Client: How does a binder cover exposed leucines when they sit among acidic side chains and a few basic ones? That is the problem at this largely helical site on DauA, an anthracycline acyl carrier protein from Actinomycetes.

The target sequence is: MAELSLAELREIMRQSLGEDEVPDLADADTVTFEDLGLDSLAVLETVNHIERTYGVKLPEEELAEIRTPHSMLIFVNERLRAAV

The starting design, a 72-residue minibinder, is: SDAEDAAEERSAVEEGAAIVLYYRRLADAAGGEAGEPLDRVYRATLRTARRKVQPLKRVLRRRRRARRRLRQ

In silico complex, binder last:
Amino acid sequence: MAELSLAELREIMRQSLGEDEVPDLADADTVTFEDLGLDSLAVLETVNHIERTYGVKLPEEELAEIRTPHSMLIFVNERLRAAV
Amino acid sequence: SDAEDAAEERSAVEEGAAIVLYYRRLADAAGGEAGEPLDRVYRATLRTARRKVQPLKRVLRRRRRARRRLRQ
């Protein structure tokens, strides 16, 4: 399994958004999803895509703490390292 | 108004997210083989919620654009 990169996460988020909501994550991975313009459904869709693609499951407790792309990368990659 | 439209959008999104999280919690609590059917429900519910919200967002964007044109 590969680690999830910021570039890959940005593409997944782009796919989870409608055509008119494309965030730029280059220097914004520590800004909250809310401030990036993603609603709760977009974030859940992003999580769903990652879980299906990488075969991991994020507990709801971690979902509540994932407020930024940076923290999402941390939690996902911890799971990927543990699964190998 | 823009404020009323934003509240309507937020309410629709929050309602959908609450339903999705409810089924996700059920799937997690069941676990293992018993959780697989509920996990499929969670994912289907997410797709359904997204489909319901997208048309609303488009309508509200059109209203916002129209209001800007009337002010000019």

Consultant: It has to bury nonpolar surface while leaving each charge either a partner or access to water. Every structure and outcome I describe is a prediction, with no binding measurement behind it.

Client: What does Leu46Tyr do in the binder's second helix?

Consultant: It scores below the starting design. Leu46 rests against target Leu44 and Glu45, whereas the tyrosine mutant has no reliable placement on the target. A larger, rigid ring with a polar tip may fit this spot poorly.

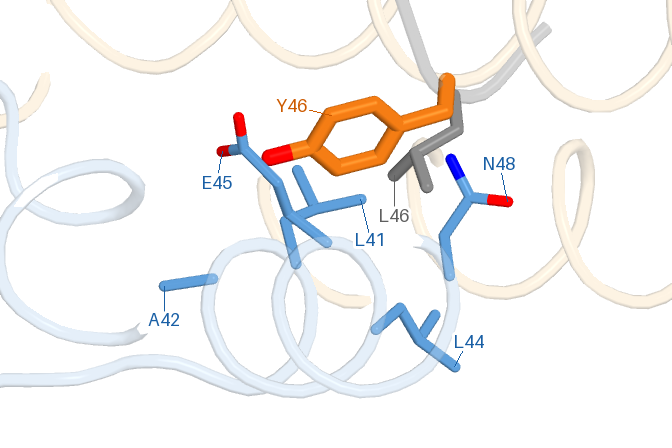
Leu46Tyr is shown near target Leu41, Leu44 and Glu45, with the old side chain gray, the new one orange and target residues blue. Only one of the repeated predictions is pictured each time, with dashes for its possible hydrogen bonds; the description keeps to bonds found in a majority of the models.

Client: And Leu21Phe, in the first helix?

Consultant: That is predicted to be neutral, so it is not kept. Phenylalanine lies against target Leu44 just as leucine does. Binder Leu46 and Arg50 add contacts with target Leu41 and Ser16, respectively, to no evident advantage.

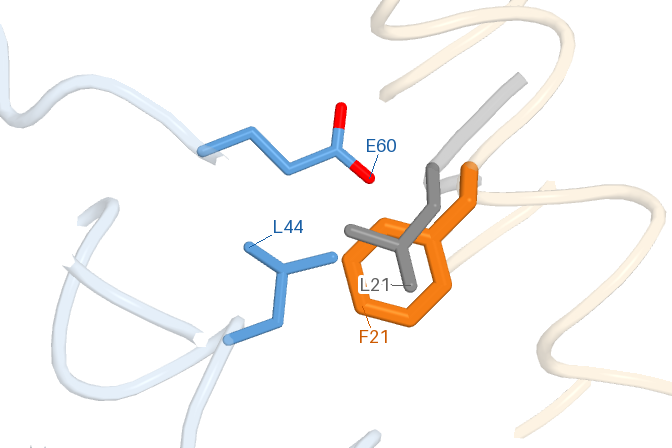
Leu21Phe appears beside target Leu44 and Glu60.

Client: Suppose the first helix takes both Val13Asn and Leu21His.

Consultant: The mutant scores level with the start, which remains the running best. Binder Val13 touches target Asp39, Ser40 and Leu41; asparagine gives up Ser40 but hydrogen-bonds to the Leu41 backbone. His21 keeps the contact with target Leu44 and adds a hydrogen bond to target Glu60, whose salt bridge shifts from binder Arg25 to Arg24. The new bonds may only repay the cost of taking polar groups out of water.

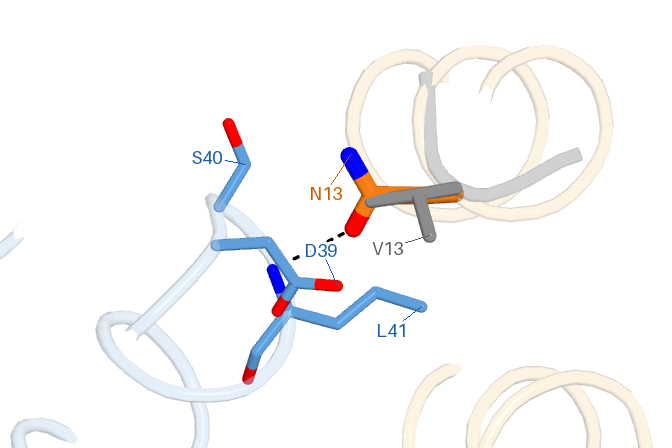
Val13Asn is drawn with target Asp39, Ser40 and Leu41.

Client: What about Asp39Glu with Arg50Trp, in the binder's second helix?

Consultant: The pair is predicted to be neutral and is not carried forward. Binder residue 39 only grazes target Lys57 in either form. Arg50 touches target Leu41 and hydrogen-bonds to the backbone of target Ser16; tryptophan loses that bond but spreads over target Leu17, Leu41 and Ala42, plausibly an even trade.

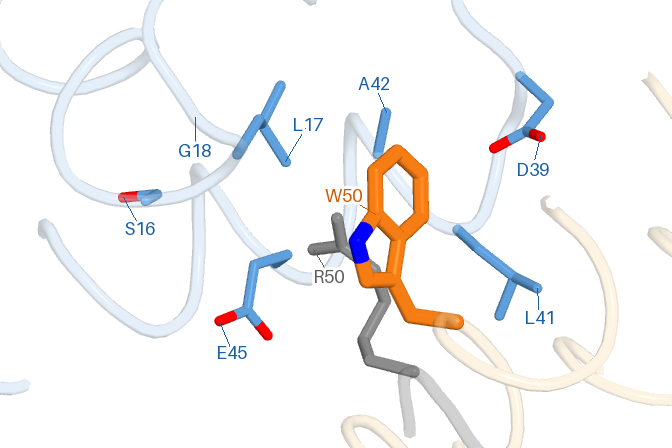
Arg50Trp is shown among target Ser16, Leu17, Leu41 and Ala42.

Client: How does Ala17Asp with Tyr42Gln fare, one mutation in each helix?

Consultant: It scores far below the running best, with no dependable binding arrangement. Originally, Ala17 brushes target Ser40, Leu41 and Leu44, while Tyr42 skims target Leu44, Asn48 and Glu51. A carboxylate beside two leucines could be costly, but its effect cannot be separated from the loss of the ring.

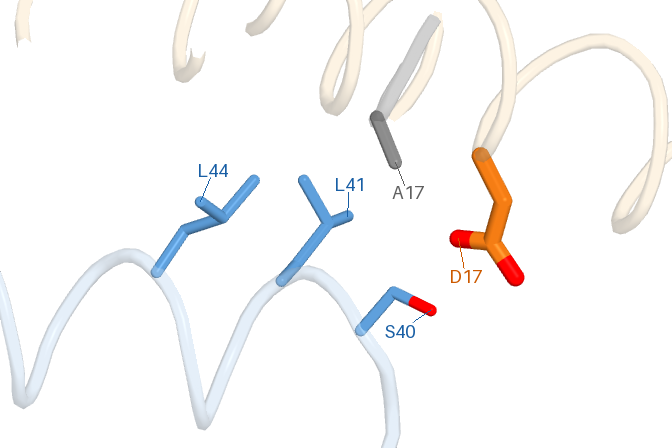
Ala17Asp is overlaid on the earlier design's pose, near target Ser40, Leu41 and Leu44.

Client: And Arg24Gln with Tyr42Ile?

Consultant: This mutant is predicted to be strongly deleterious. Arg24, in the first helix, forms a salt bridge with target Glu51, hydrogen-bonds to the backbone of target Leu58, and lies against target Leu63 and Lys57, despite the lysine's like charge. With it and the lightly touching Tyr42 replaced, no convincing complex emerges. Glutamine lacks arginine's reach and charge, though either mutation could contribute.

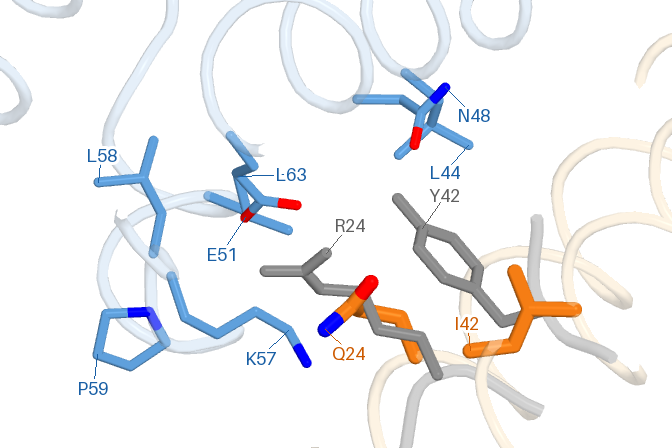
Arg24Gln and Tyr42Ile are laid onto the earlier pose, with target Leu44, Asn48, Glu51 and Leu58.

Client: What does Arg24Trp do alone?

Consultant: It scores far below the running best, and its position on the target is uncertain. Tryptophan offers plenty of surface but cannot form the salt bridge with target Glu51, which suggests that bulk is no substitute for arginine's polar interactions.

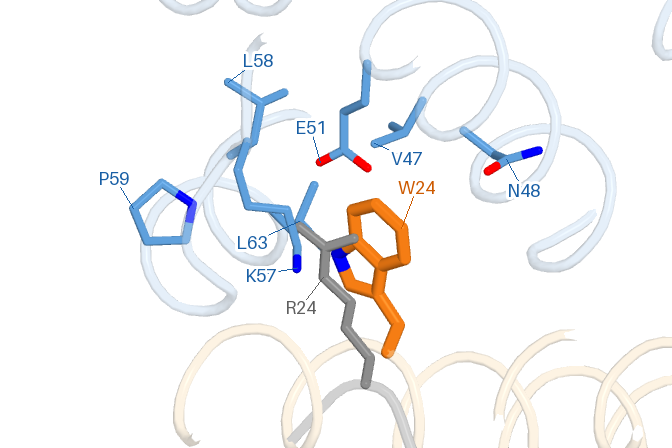
Arg24Trp is superimposed on the earlier pose, beside target Glu51, Lys57, Leu58 and Leu63.

Client: What happens with Ala17Val?

Consultant: It is predicted to be beneficial and becomes the running best. Where alanine hardly reaches target Ser40, Leu41 and Leu44, valine sits against all three, so its two extra methyl groups probably fill spare room. Binder Arg50 gains a salt bridge and Gln54 a hydrogen bond, both with target Glu21. Meanwhile, Arg50 loses its bond to target Ser16, and binder Val20 eases off target Leu44.

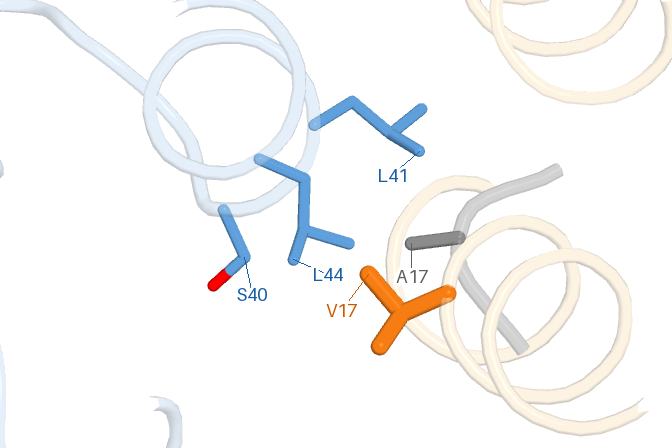
Ala17Val is shown with target Ser40, Leu41 and Leu44.

Client: With Val17 in place, how about Val13Phe?

Consultant: That scores far below the running best. Phenylalanine touches the same target residues as valine, Asp39, Ser40 and Leu41, and binder Leu46 picks up target Leu41. However, binder Val17 loses target Ser40 and Leu44. The ring may prop the neighboring helical turn away from the surface.

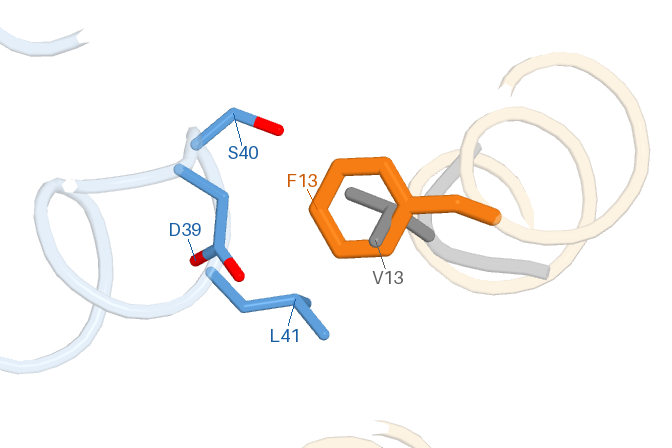
Val13Phe appears next to target Asp39, Ser40 and Leu41.

Client: And Val20Met plus Arg24Asn, a turn apart?

Consultant: Together they are predicted to be strongly deleterious. Val20 has only glancing contact with target Leu41 and Leu44, while Arg24 holds target Glu51 and Leu58; the mutant has no trustworthy pose. Asparagine seems too short to span those partners, and methionine's share is unknown.

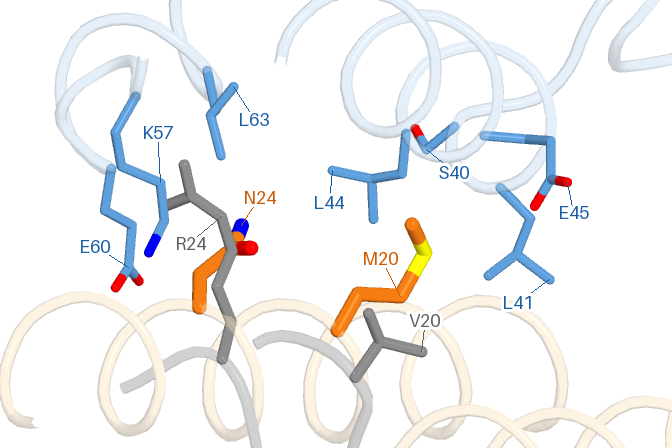
Arg24Asn and Val20Met are overlaid on the earlier pose, with target Leu41, Leu44, Lys57 and Leu63.

Client: What of Val53Gln and Gln54Met, in the second helix?

Consultant: The mutant scores far below the running best and cannot be placed with confidence. Val53 covers part of target Leu41, and Gln54 hydrogen-bonds to target Glu21. The mutations put a polar group by the leucine and a nonpolar one by the glutamate, and either mismatch might be responsible.

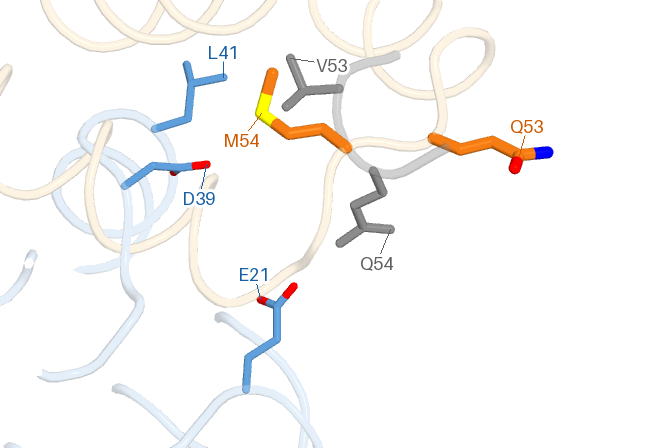
Gln54Met and Val53Gln are laid onto the earlier pose, near target Glu21, Asp39 and Leu41.

Client: How does Arg24Phe compare?

Consultant: It is predicted to be strongly deleterious, leaving no well-defined complex. A phenyl ring can neither pair with target Glu51 nor donate a hydrogen bond to the target's Leu58 backbone, consistent with the reading of the tryptophan mutant.

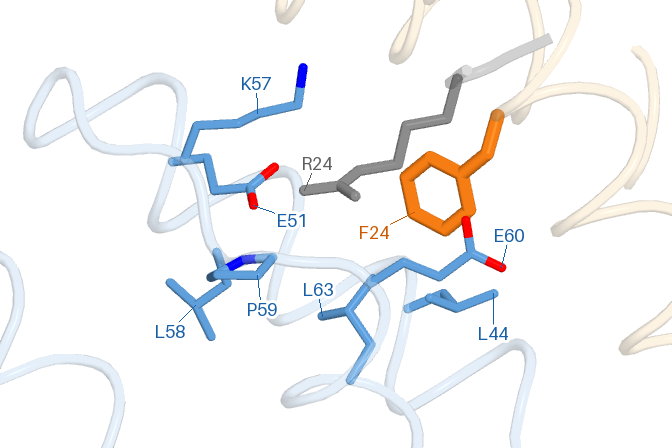
Arg24Phe is superimposed on the earlier pose, among target Glu51, Lys57, Leu58 and Leu63.

Client: And Arg24Asn with Arg25His?

Consultant: This pair scores far below the running best. The arginines form salt bridges with target Glu51 and Glu60, respectively, and without them the binding geometry is unresolved. Losing two positive charges probably hurts, though this does not show that Arg25 matters by itself.

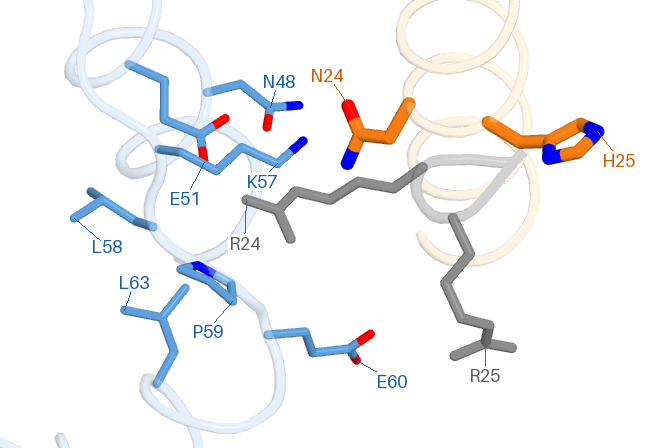
Arg24Asn and Arg25His are drawn with target Glu51, Lys57, Leu58 and Glu60.

Client: What if Arg24His accompanies Lys57Val, in the binder's second helix?

Consultant: The combination is predicted to be strongly deleterious. Binder Lys57 pairs with target Asp39, and Arg24 with target Glu51. Valine is uncharged and histidine mostly so, which may explain why no credible pose remains, but the blame cannot be apportioned.

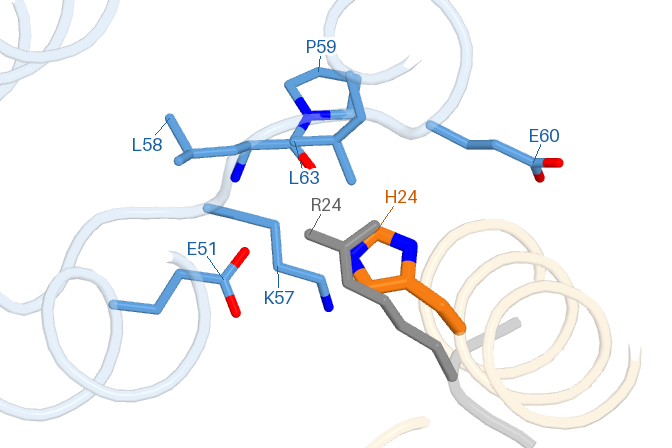
Arg24His is shown near target Glu51, Lys57, Leu58 and Leu63.

Client: What comes of Lys52Glu with Ala66Leu, both in the second helix?

Consultant: The mutant scores above the running best, so both mutations are carried forward. Neither position touches the target consistently, before or after, and binder Gln54 loses its hydrogen bond to target Glu21. The contacts do not explain this gain.

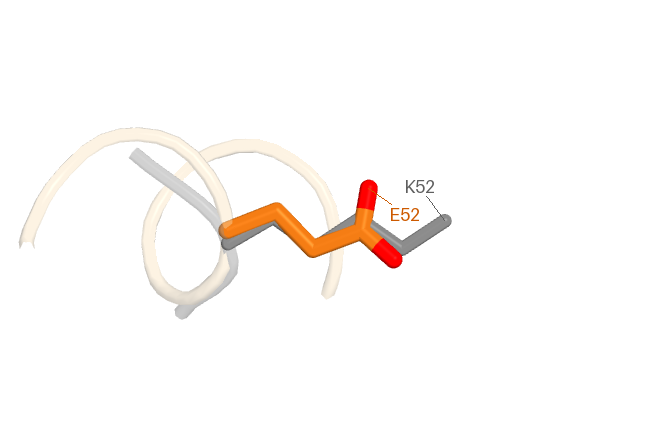
Lys52Glu is shown with no target residue close enough to draw.

Client: And Arg50Asp on that background?

Consultant: It scores far below the running best. Here Arg50 lies along target Leu41 and Glu45; aspartate makes no lasting contact, and binder Tyr42 loses target Asn48. Since tryptophan is tolerated in the earlier double mutant, positive charge may be optional. Aspartate is probably too short, and repelled by the target's nearby acids.

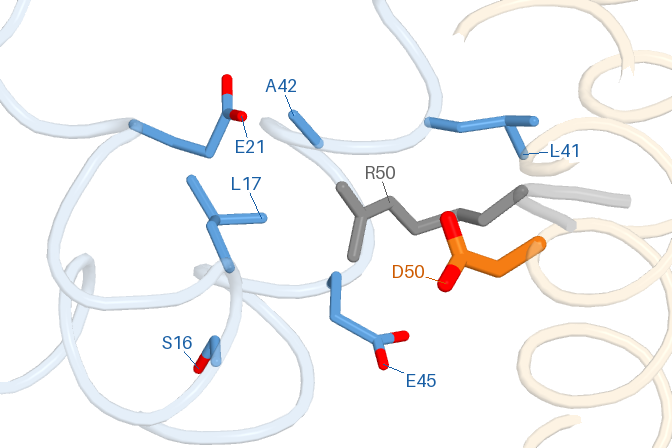
Arg50Asp appears with target Glu21, Leu41 and Glu45.

Client: How about Gly16Leu in the first helix and Pro37Val in the second?

Consultant: They are predicted to be beneficial, giving a new running best. Glycine scarcely meets target Leu41, whereas leucine settles against it. Binder residue 37 has no regular target contact either way, and binder Glu9 now approaches the like charge of target Asp39. Better coverage of Leu41 could help, as could steadier helices without glycine and proline, but neither mutation is seen alone.

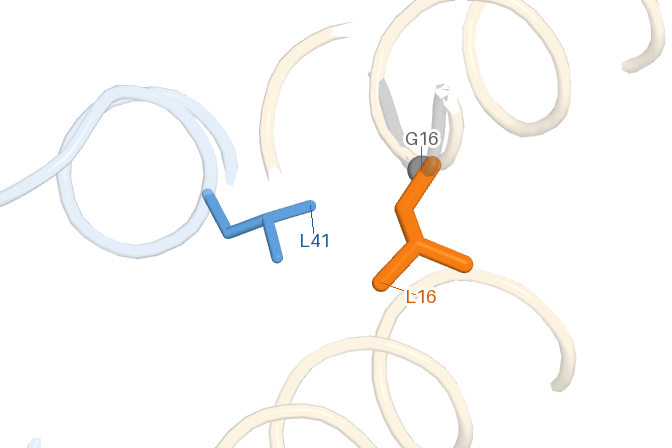
Gly16Leu is drawn beside target Leu41.

Client: What does the binder mutation Asp39Ser do?

Consultant: It is predicted to be neutral and is not kept. The aspartate only brushes target Arg52, and serine has no persistent contact. As with the earlier glutamate, the position seems peripheral.

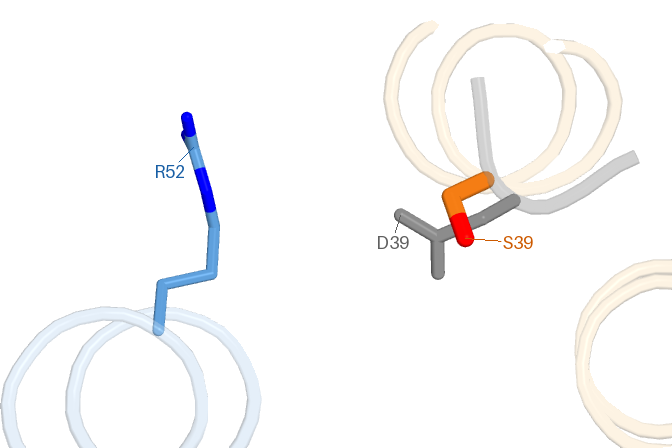
Binder Asp39Ser is shown with target Arg52.

Client: Which design is best overall?

Consultant: The one carrying Gly16Leu, Ala17Val, Pro37Val, Lys52Glu and Ala66Leu. It scores far above the start, and its interface is predicted with confidence.

Its sequence is: SDAEDAAEERSAVEELVAIVLYYRRLADAAGGEAGEVLDRVYRATLRTARREVQPLKRVLRRRRRLRRRLRQ

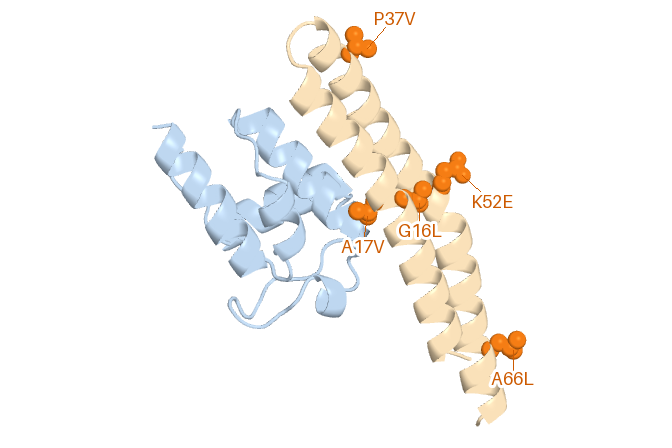
The whole final complex has the target in pale blue and the binder in pale orange, with side chains that differ from the start as orange spheres.

Client: So what does this target want from a binder?

Consultant: The predictions favor aliphatic coverage of two target leucines. Binder Val13, Leu16, Val17, Ala49 and Val53 surround Leu41, while binder Val20, Leu21 and Leu46 cover Leu44. Size matters locally: valine is preferred to alanine at 17, and a ring is tolerated at 21, but phenylalanine at 13 and tyrosine at 46 are disfavored.

Around that patch, they favor complementary charges, most clearly binder Arg24, which reaches both Glu51 and the Leu58 backbone of the target. Every mutant replacing it scores far below the running best. Binder Arg25, Asp28, Arg50 and Lys57 pair with target Glu60, Lys57, Glu21 and Asp39, respectively, though none of these bridges is shown to be essential. Position 50 appears to want a large side chain, such as arginine or tryptophan, and aspartate there is best avoided. On the weaker evidence of double mutants, the predictions also argue against an acid at 17 or a polar side chain at 53, where the binder faces the target's leucines.